# A nanobody against a transglutaminase-like domain-containing protein

The target, a transglutaminase-like domain-containing protein from Fibrobacteraceae (possibly one domain of it): MTDLTANAPFTKLAKEKGVTTWEALKDYVANLPYGRTSNPKDLSLVLQEGRGTCSGKHAILACIAKENSIPDVHLMVSAFKMSAESTPKVQDVLEHFHLDYIPEAHCYLKENGKFEDYTRPGKFIEDFENTILDTKELTDPENVAVEKTAYHKQFIEKWLDEMFLPYSPEEMWRIREACIMSLSE

The starting nanobody: DVQLVESGGGLVQAGGSLRLSCAASGFTISDILVYWGRQAPGKGREWVSFILGPGGLTAYASSVKGRFTISRDNAKNTLYLQMNNLKPEDTALYYCAKLNDDDGEIGGSWGQGTQVTVSS

Predicted starting complex, target first:
């Protein structure tokens, strides 16, 4: 059990919520409602608004781990296959554009060499590791929104070229947005 | 302020036509993906149609292809959906939406929607 004792801005926000240990913080964040904050570029809003996506949730954890010198906590992003098999709701968009899948991005932590996902209670998707196309460490958690988007767009650009697909990077990004809209409930 | 205002819904008999409008303010419609979605009673939201980028590439859900036509008028900053040969299954709240693409996360701005009811 690791006490959060740092005199630092994100740690102070966690303490204001009554969260005083690293273990409690991870559980607290995982149980926050999934959702976009009013400004994803301001990571403090994950705690202040009490919600976050995979990027915001894992970035705030990485920031607090750094503030408290917790070792071997790494913010990761993976490009993975979002297909009709794994994600049935995107089937109509994929079929319209003659795609087998779209590379989507997911953030998580690597703690002491192990995959750990605090997006929500339970699994992100079944058999996630077998869908992974590429993995990168994000080195500036406070800039996660920019770094994740840049990584994701760069991966899509390379993937389009490798697959000889007839879409520009901008067109593929918009097709990806249509897939994301199809996941809305 | 970003604002999307839908109009043109109503009650129509099967086989009829309606033209929906989505007036946008606070952003330029040609610069950002804006699309039509719908939500039938007791069901989740589904995409209907969008128009891509400056080239104007259009896409349609399989359920509406050949019957619906999306267009935009950049001078009026307005998105349109021409709906022909309407079926009872098309009954839904129709809305236009833009995604916030700063970080590719789910979220964005939606209009309040315009009700389309297709009677048999």
């Amino acid at each position: 059990m690791t006490d959060l004792t740092a005199n630092a801005p994100f740690t102070k926000l966690a303490k204001e919520k009554g969260v005083t240990t690293w273990e409690a913080l991870k559980d607290y964040v995982a149980n926050l409602p999934y959702g976009r904050t009013s400004n994803p570029k301001d990571l403090s809003l994950v705690l202040q608004e009490g919600r976050g996506t995979c990027s915001g949730k894992h970035a705030i954890l990485a920031c607090i781990a750094k503030e408290n010198s917790i070792p071997d906590v790494h913010l990761m992003v993976s490009a993975f296959k979002m297909s009709a098999e794994s994600t049935p709701k995107v089937q109509d968009v994929l079929e319209h554009f003659h795609l087998d899948y779209i590379p989507e991005a997911h953030c998580y932590l690597k703690e002491n060499g192990k995959f750990e996902d605090y997006t929500r209670p339970g699994k992100f998707i079944e058999d996630f590791e077998n869908t992974i196309l590429d993995t990168k460490e994000l080195t500036d958690p406070e800039n996660v929104a920019v770094e994740k988007t840049a990584y994701h767009k760069q991966f899509i650009e390379k993937w389009l070229d490798e697959m000889f697909l007839p879409y520009s990077p901008e067109e593929m990004w918009r097709i990806r947005e249509a897939c994301i809209m199809s996941l809305s409930e | 302020d970003v604002q999307l205002v839908e109009s043109g819904g109503g009650l129509v008999q099967a086989g009829g036509s309606l033209r929906l409008s989505c007036a946008a303010s606070g952003f330029t419609i040609s610069d950002i993906l804006v699309y039509w979605g719908r939500q039938a009673p007791g069901k989740g939201r589904e995409w209907v149609s969008f128009i891509l980028g400056p080239g104007g590439l259009t896409a349609y859900a399989s359920s509406v292809k050949g019957r619906f036509t999306i267009s935009r008028d950049n001078a009026k900053n307005t998105l349109y959906l021409q709906m022909n040969n309407l079926k009872p299954e098309d009954t839904a709240l129709y809305y236009c939406a833009k995604l916030n693409d700063d970080d590719g996360e789910i979220g964005g701005s939606w209009g309040q929607g315009t009700q389309v009811t297709v009677s048999s």

The site was largely helical, running across the target's Asp92 to Phe97 and Arg174 to Met181, then on toward Ala145, Thr149 and the loop residues Arg36, Pro40 and Thr53. The nanobody met it with all three CDRs and part of its framework. Numbering is sequential along each chain and follows no antibody scheme. All structures and effects on binding here came from computational prediction, with no laboratory measurement.

## The CDR3 loop and its CDR2 partner

The first step, Glu105→Arg in CDR3, scored below the starting design. The glutamate had hydrogen-bonded to the target's Thr53 and Ser55 and formed a salt bridge with its Lys148. No reliable pose emerged for the variant, but a long cation probably suited those partners poorly.

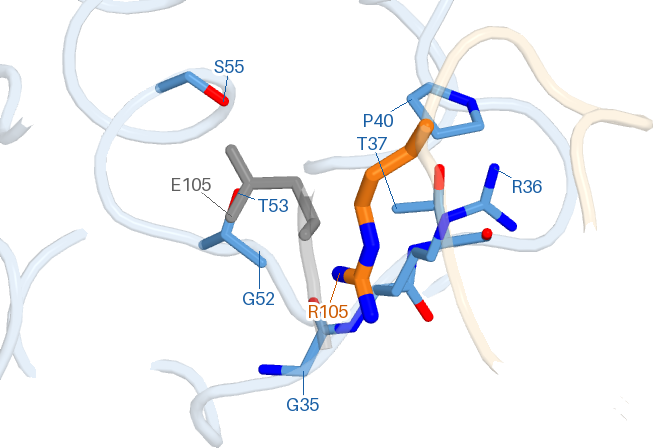
Glu105→Arg is laid onto the earlier pose, with the old side chain gray, the new one orange and target residues, including Arg36, Thr53 and Ser55, blue. Here and below, any dashes link polar atoms that lie close in one sampled model; the text follows the consensus of the predictions, so the two can differ.

Pairing Leu52→Lys in CDR2 with Glu105→Asp gave a predicted loss. Lysine put a positive charge where leucine had rested against the target's Arg174, while aspartate may have been too short to reach Thr53 and Ser55. The binder's placement was uncertain, and either edit could have been responsible.

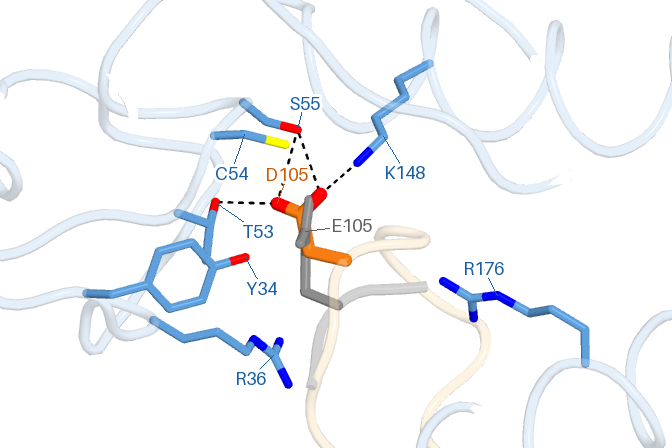
Glu105→Asp is shown with the target's Arg36, Thr53, Ser55 and Lys148.

Leu99→Lys, in CDR3, was predicted to weaken binding. Leucine had lain against the target's Glu177, so a salt bridge might have seemed within reach, yet no convincing complex formed. The nonpolar contact may have mattered more than the neighboring charge.

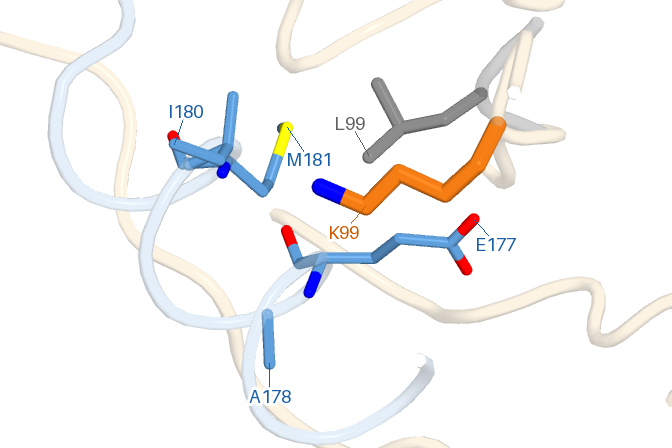
Leu99→Lys is laid onto the earlier pose beside the target's Glu177, Ala178, Ile180 and Met181.

With Leu99→Ile, predicted affinity was about the same. Isoleucine kept the contact with Glu177 and also reached the target's Met181. Elsewhere, the binder's Leu33 moved from the target's Arg174 to Ala178, and backbone hydrogen bonds to the target's Asp92 and Arg176 disappeared, perhaps cancelling any benefit. The starting design remained the running best.

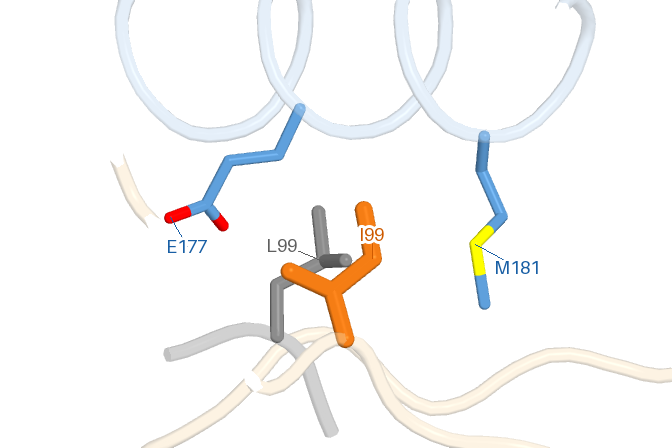
Leu99→Ile is shown with the target's Glu177 and Met181.

The next step combined Leu52→Phe with Asp103→Tyr and produced a large predicted gain. Phe52 kept leucine's contact with the target's Arg174 and extended to Phe97 and Ile175. Tyr103 gave up aspartate's salt bridge to the target's Arg36, retained Pro40 and Ala145, and added Lys41, Val146 and a backbone hydrogen bond to Thr149. The pose shifted too, bringing the binder's Leu99 against Met181 and parting its Glu105 from Lys148. Both rings plausibly buried more nonpolar surface, though their contributions could not be separated. The pair was carried forward in the running best.

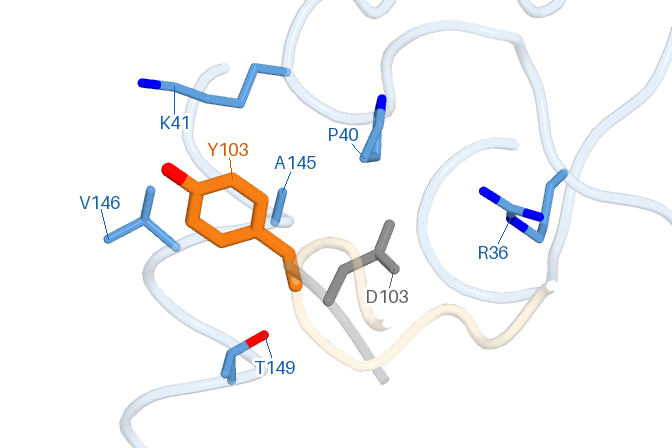
Asp103→Tyr is shown among the target's Arg36, Pro40, Lys41, Ala145, Val146 and Thr149.

## Around the target's Thr53 and Glu177

Glu105→His scored far below this running best. In the shifted pose, glutamate had leaned on the target's Arg36 and Thr53 while hydrogen-bonding to Thr53 and Ser55. The variant could not be placed reliably; a mostly neutral ring was presumably a poor substitute for the carboxylate.

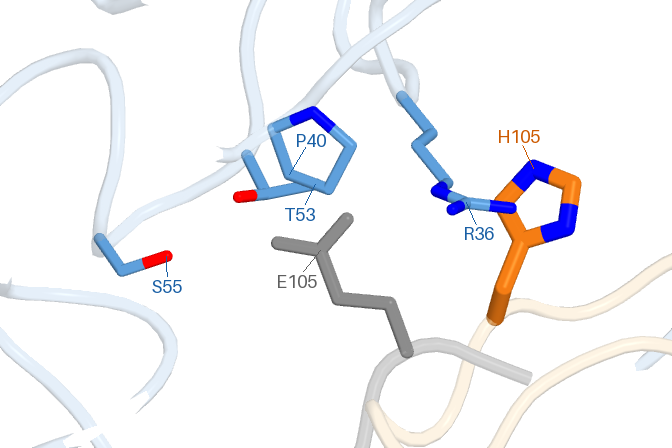
Glu105→His is shown with the target's Arg36, Pro40, Thr53 and Ser55.

For Leu99→Arg, predicted affinity was much lower. Leucine had been touching both Glu177 and Met181 on the target, and arginine left no trustworthy pose. As with lysine, the likely cost was putting a charge into a close nonpolar contact.

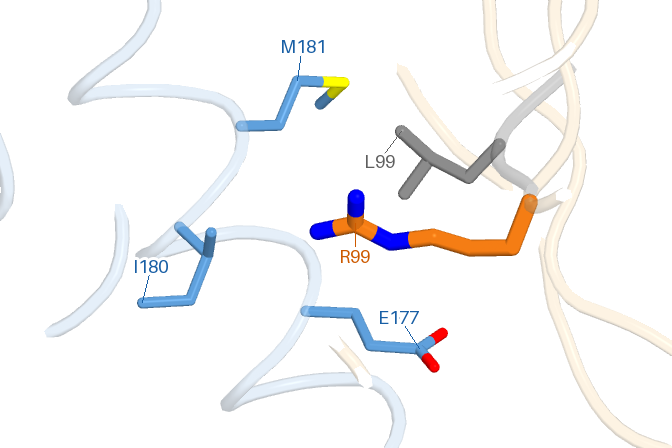
Leu99→Arg is shown beside the target's Glu177, Ile180 and Met181.

Glu105→Asn brought a large predicted loss, and the binding mode was unresolved. An amide can hydrogen-bond, but asparagine is shorter than glutamate and uncharged. Taken together, the replacements suggested that the target's Arg36, Thr53 and Ser55 favored an acid with glutamate's reach.

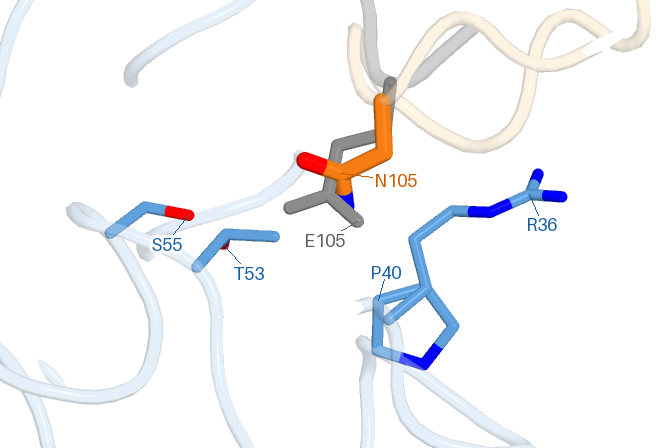
Glu105→Asn appears with the target's Arg36, Pro40, Thr53 and Ser55.

## The target's helical face and Arg36

Phe52→Gln was predicted to weaken binding greatly. The ring had sat against the target's Phe97, Arg174 and Ile175, whereas the glutamine variant found no dependable pose. This argued for a hydrophobic residue here, without showing how much of the earlier gain belonged to phenylalanine.

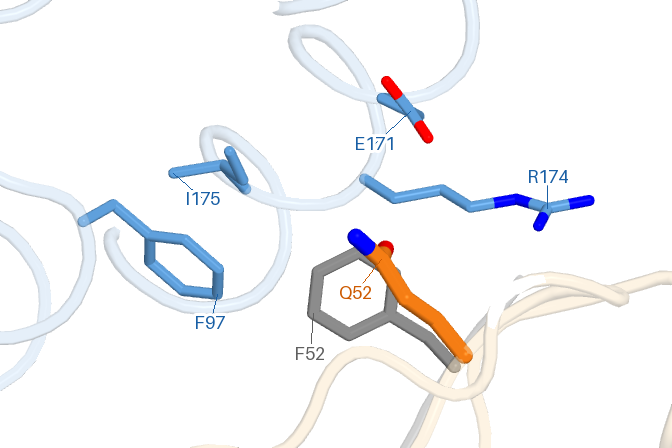
Phe52→Gln is shown with the target's Phe97, Glu171, Arg174 and Ile175.

Ile106→Val, in CDR3, scored above the running best and was carried forward. Valine preserved the contacts with the target's Glu177 and Ile180 and added Met181. Being one carbon smaller, it may have let the loop settle more comfortably against the helix.

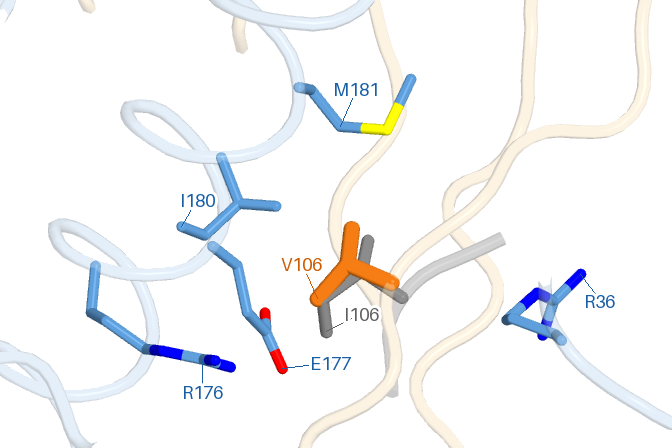
Ile106→Val is shown with the target's Glu177, Ile180, Met181 and nearby residues.

Together, Phe50→Thr in CDR2 and Gly107→Pro in CDR3 gave a large predicted loss. Phe50 had covered the target's Ala178 and Met181, while Gly107 had only grazed Arg36 and Met181. Threonine may have left a gap, or proline may have strained the loop. With no credible pose and neither edit tested alone, the cause stayed open.

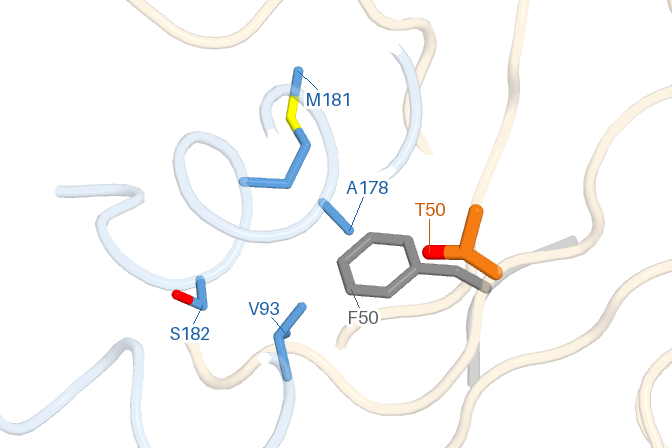
Phe50→Thr is shown with the target's Val93, Ala178, Met181 and Ser182.

Gly107→Ser left predicted affinity essentially unchanged and was not kept. Serine made fuller contact with the target's Arg36, but the binder's Tyr103 lost touch with Pro40. Evidently position 107 had room for a small side chain.

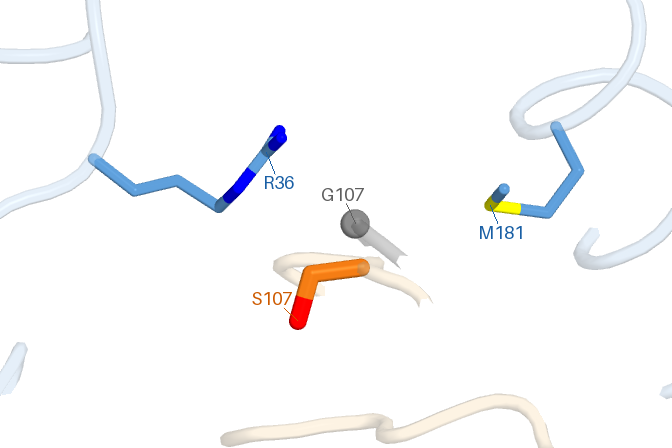
Gly107→Ser is shown near the target's Arg36 and Met181.

## CDR2 and the surface it faced

Gly55→Arg was predicted to strengthen binding and joined the running best. Glycine had made no consistent contact, whereas arginine formed a salt bridge with the target's Glu171 and a hydrogen bond to the backbone of Pro166. Its length and charge probably recruited partners that glycine could not reach. Packing also changed elsewhere: the binder's Leu33 traded Glu177 for Arg174, its Phe50 gained Val93, and its Trp47 met Met181 as Val106 lost that contact.

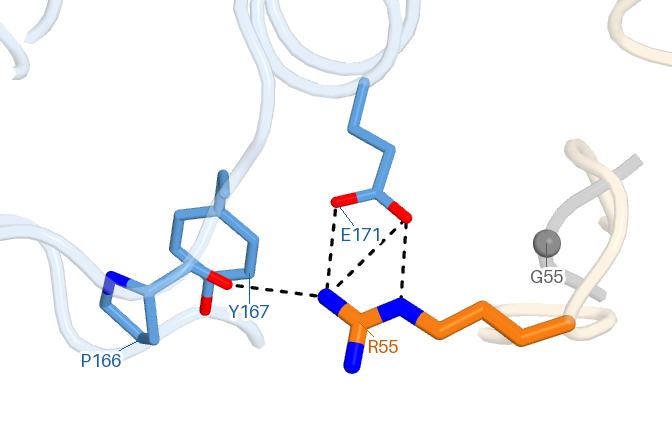
Gly55→Arg is shown with the target's Pro166, Tyr167 and Glu171, the old binder laid onto the new pose.

Phe50→Leu scored about level with the running best, so phenylalanine stayed. The ring had contacted the target's Val93, Phe97, Ala178 and Met181; leucine merely brushed Ala178 and Met181, and the binder's Trp110 lost its hydrogen bond to Glu185. The contacts did not explain why this cost so little.

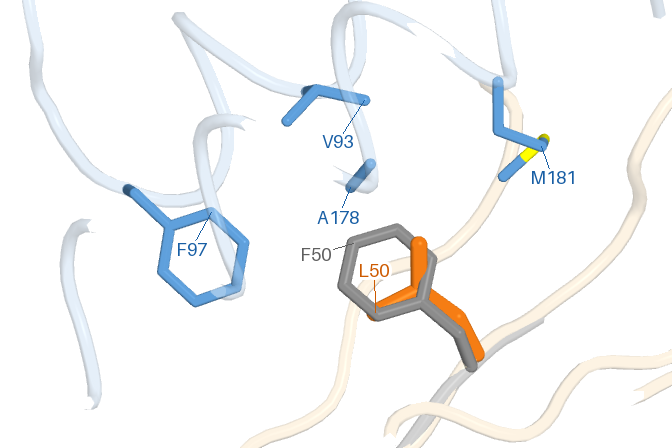
Phe50→Leu is shown among the target's Val93, Phe97, Ala178 and Met181.

## The flanks of CDR3

Gly107→Glu produced no clear predicted gain or loss and was set aside. Where glycine had skimmed the target's Arg36, glutamate lay against it and formed a salt bridge. The binder's Glu105 also gained a backbone hydrogen bond to Arg36 and contact with Pro40. The cost of desolvating and ordering the new side chain may have offset these additions.

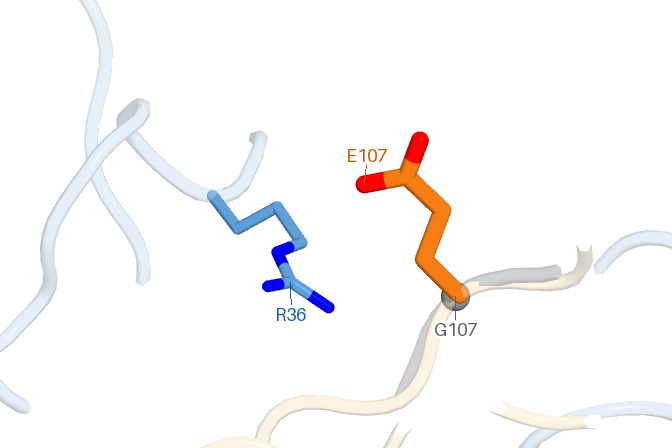
Gly107→Glu is shown beside the target's Arg36.

With Leu99→Glu, predicted affinity was far lower. Leucine's fit against the target's Glu177 and Met181 gave way to a poorly defined complex. Repulsion from Glu177 may have contributed, but since lysine and arginine also scored below leucine while isoleucine matched it, the simpler inference was a preference for a nonpolar side chain.

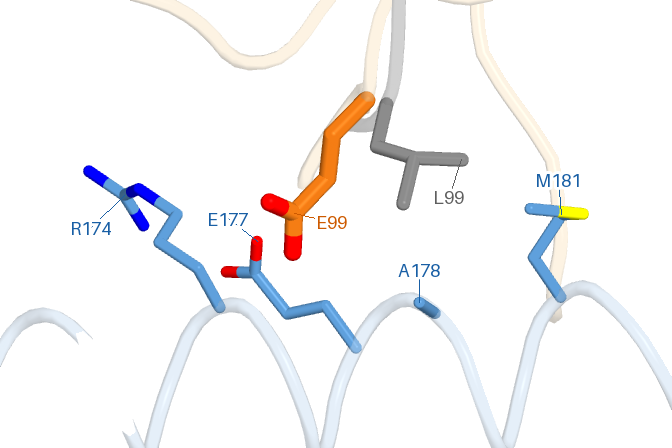
Leu99→Glu is laid onto the earlier pose near the target's Arg174, Glu177, Ala178 and Met181.

## The whole interface

The best design overall carried Leu52→Phe, Gly55→Arg, Asp103→Tyr and Ile106→Val. It scored far above the start, with a confidently predicted interface.

Its sequence: DVQLVESGGGLVQAGGSLRLSCAASGFTISDILVYWGRQAPGKGREWVSFIFGPRGLTAYASSVKGRFTISRDNAKNTLYLQMNNLKPEDTALYYCAKLNDDYGEVGGSWGQGTQVTVSS

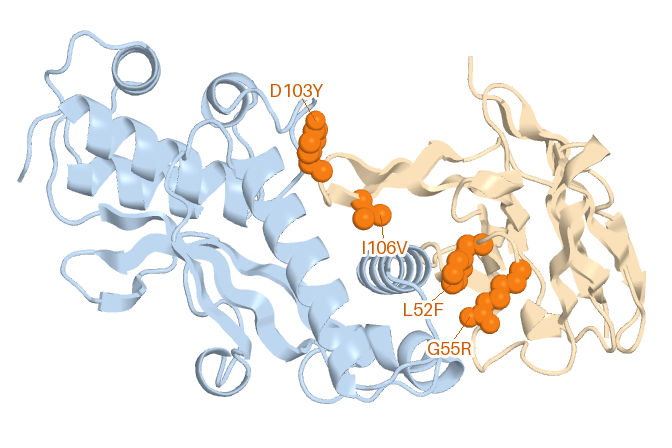
The final complex is shown with the target pale blue, the binder pale orange and the side chains that differ from the start as orange spheres.

The predictions favored a binder that laid hydrophobic side chains on the target's helices: phenylalanine at 52 against Phe97 and Ile175, leucine or isoleucine at 99, valine over isoleucine at 106, and phenylalanine or leucine at 50. Around these, they favored arginine at 55 facing the target's Glu171, glutamate at 105 beside its Thr53, and tyrosine at 103, although that was introduced only together with Phe52. The binder's Trp47 and its residues around the target's Glu185 also shared in the modelled interface but were never varied.

The edits to avoid, by these predictions, were a charge of either sign at 99, a polar residue at 52 and any of the tested replacements of Glu105. Position 107 accepted serine or glutamate without benefit, while proline there, combined with threonine at 50, was strongly disfavored.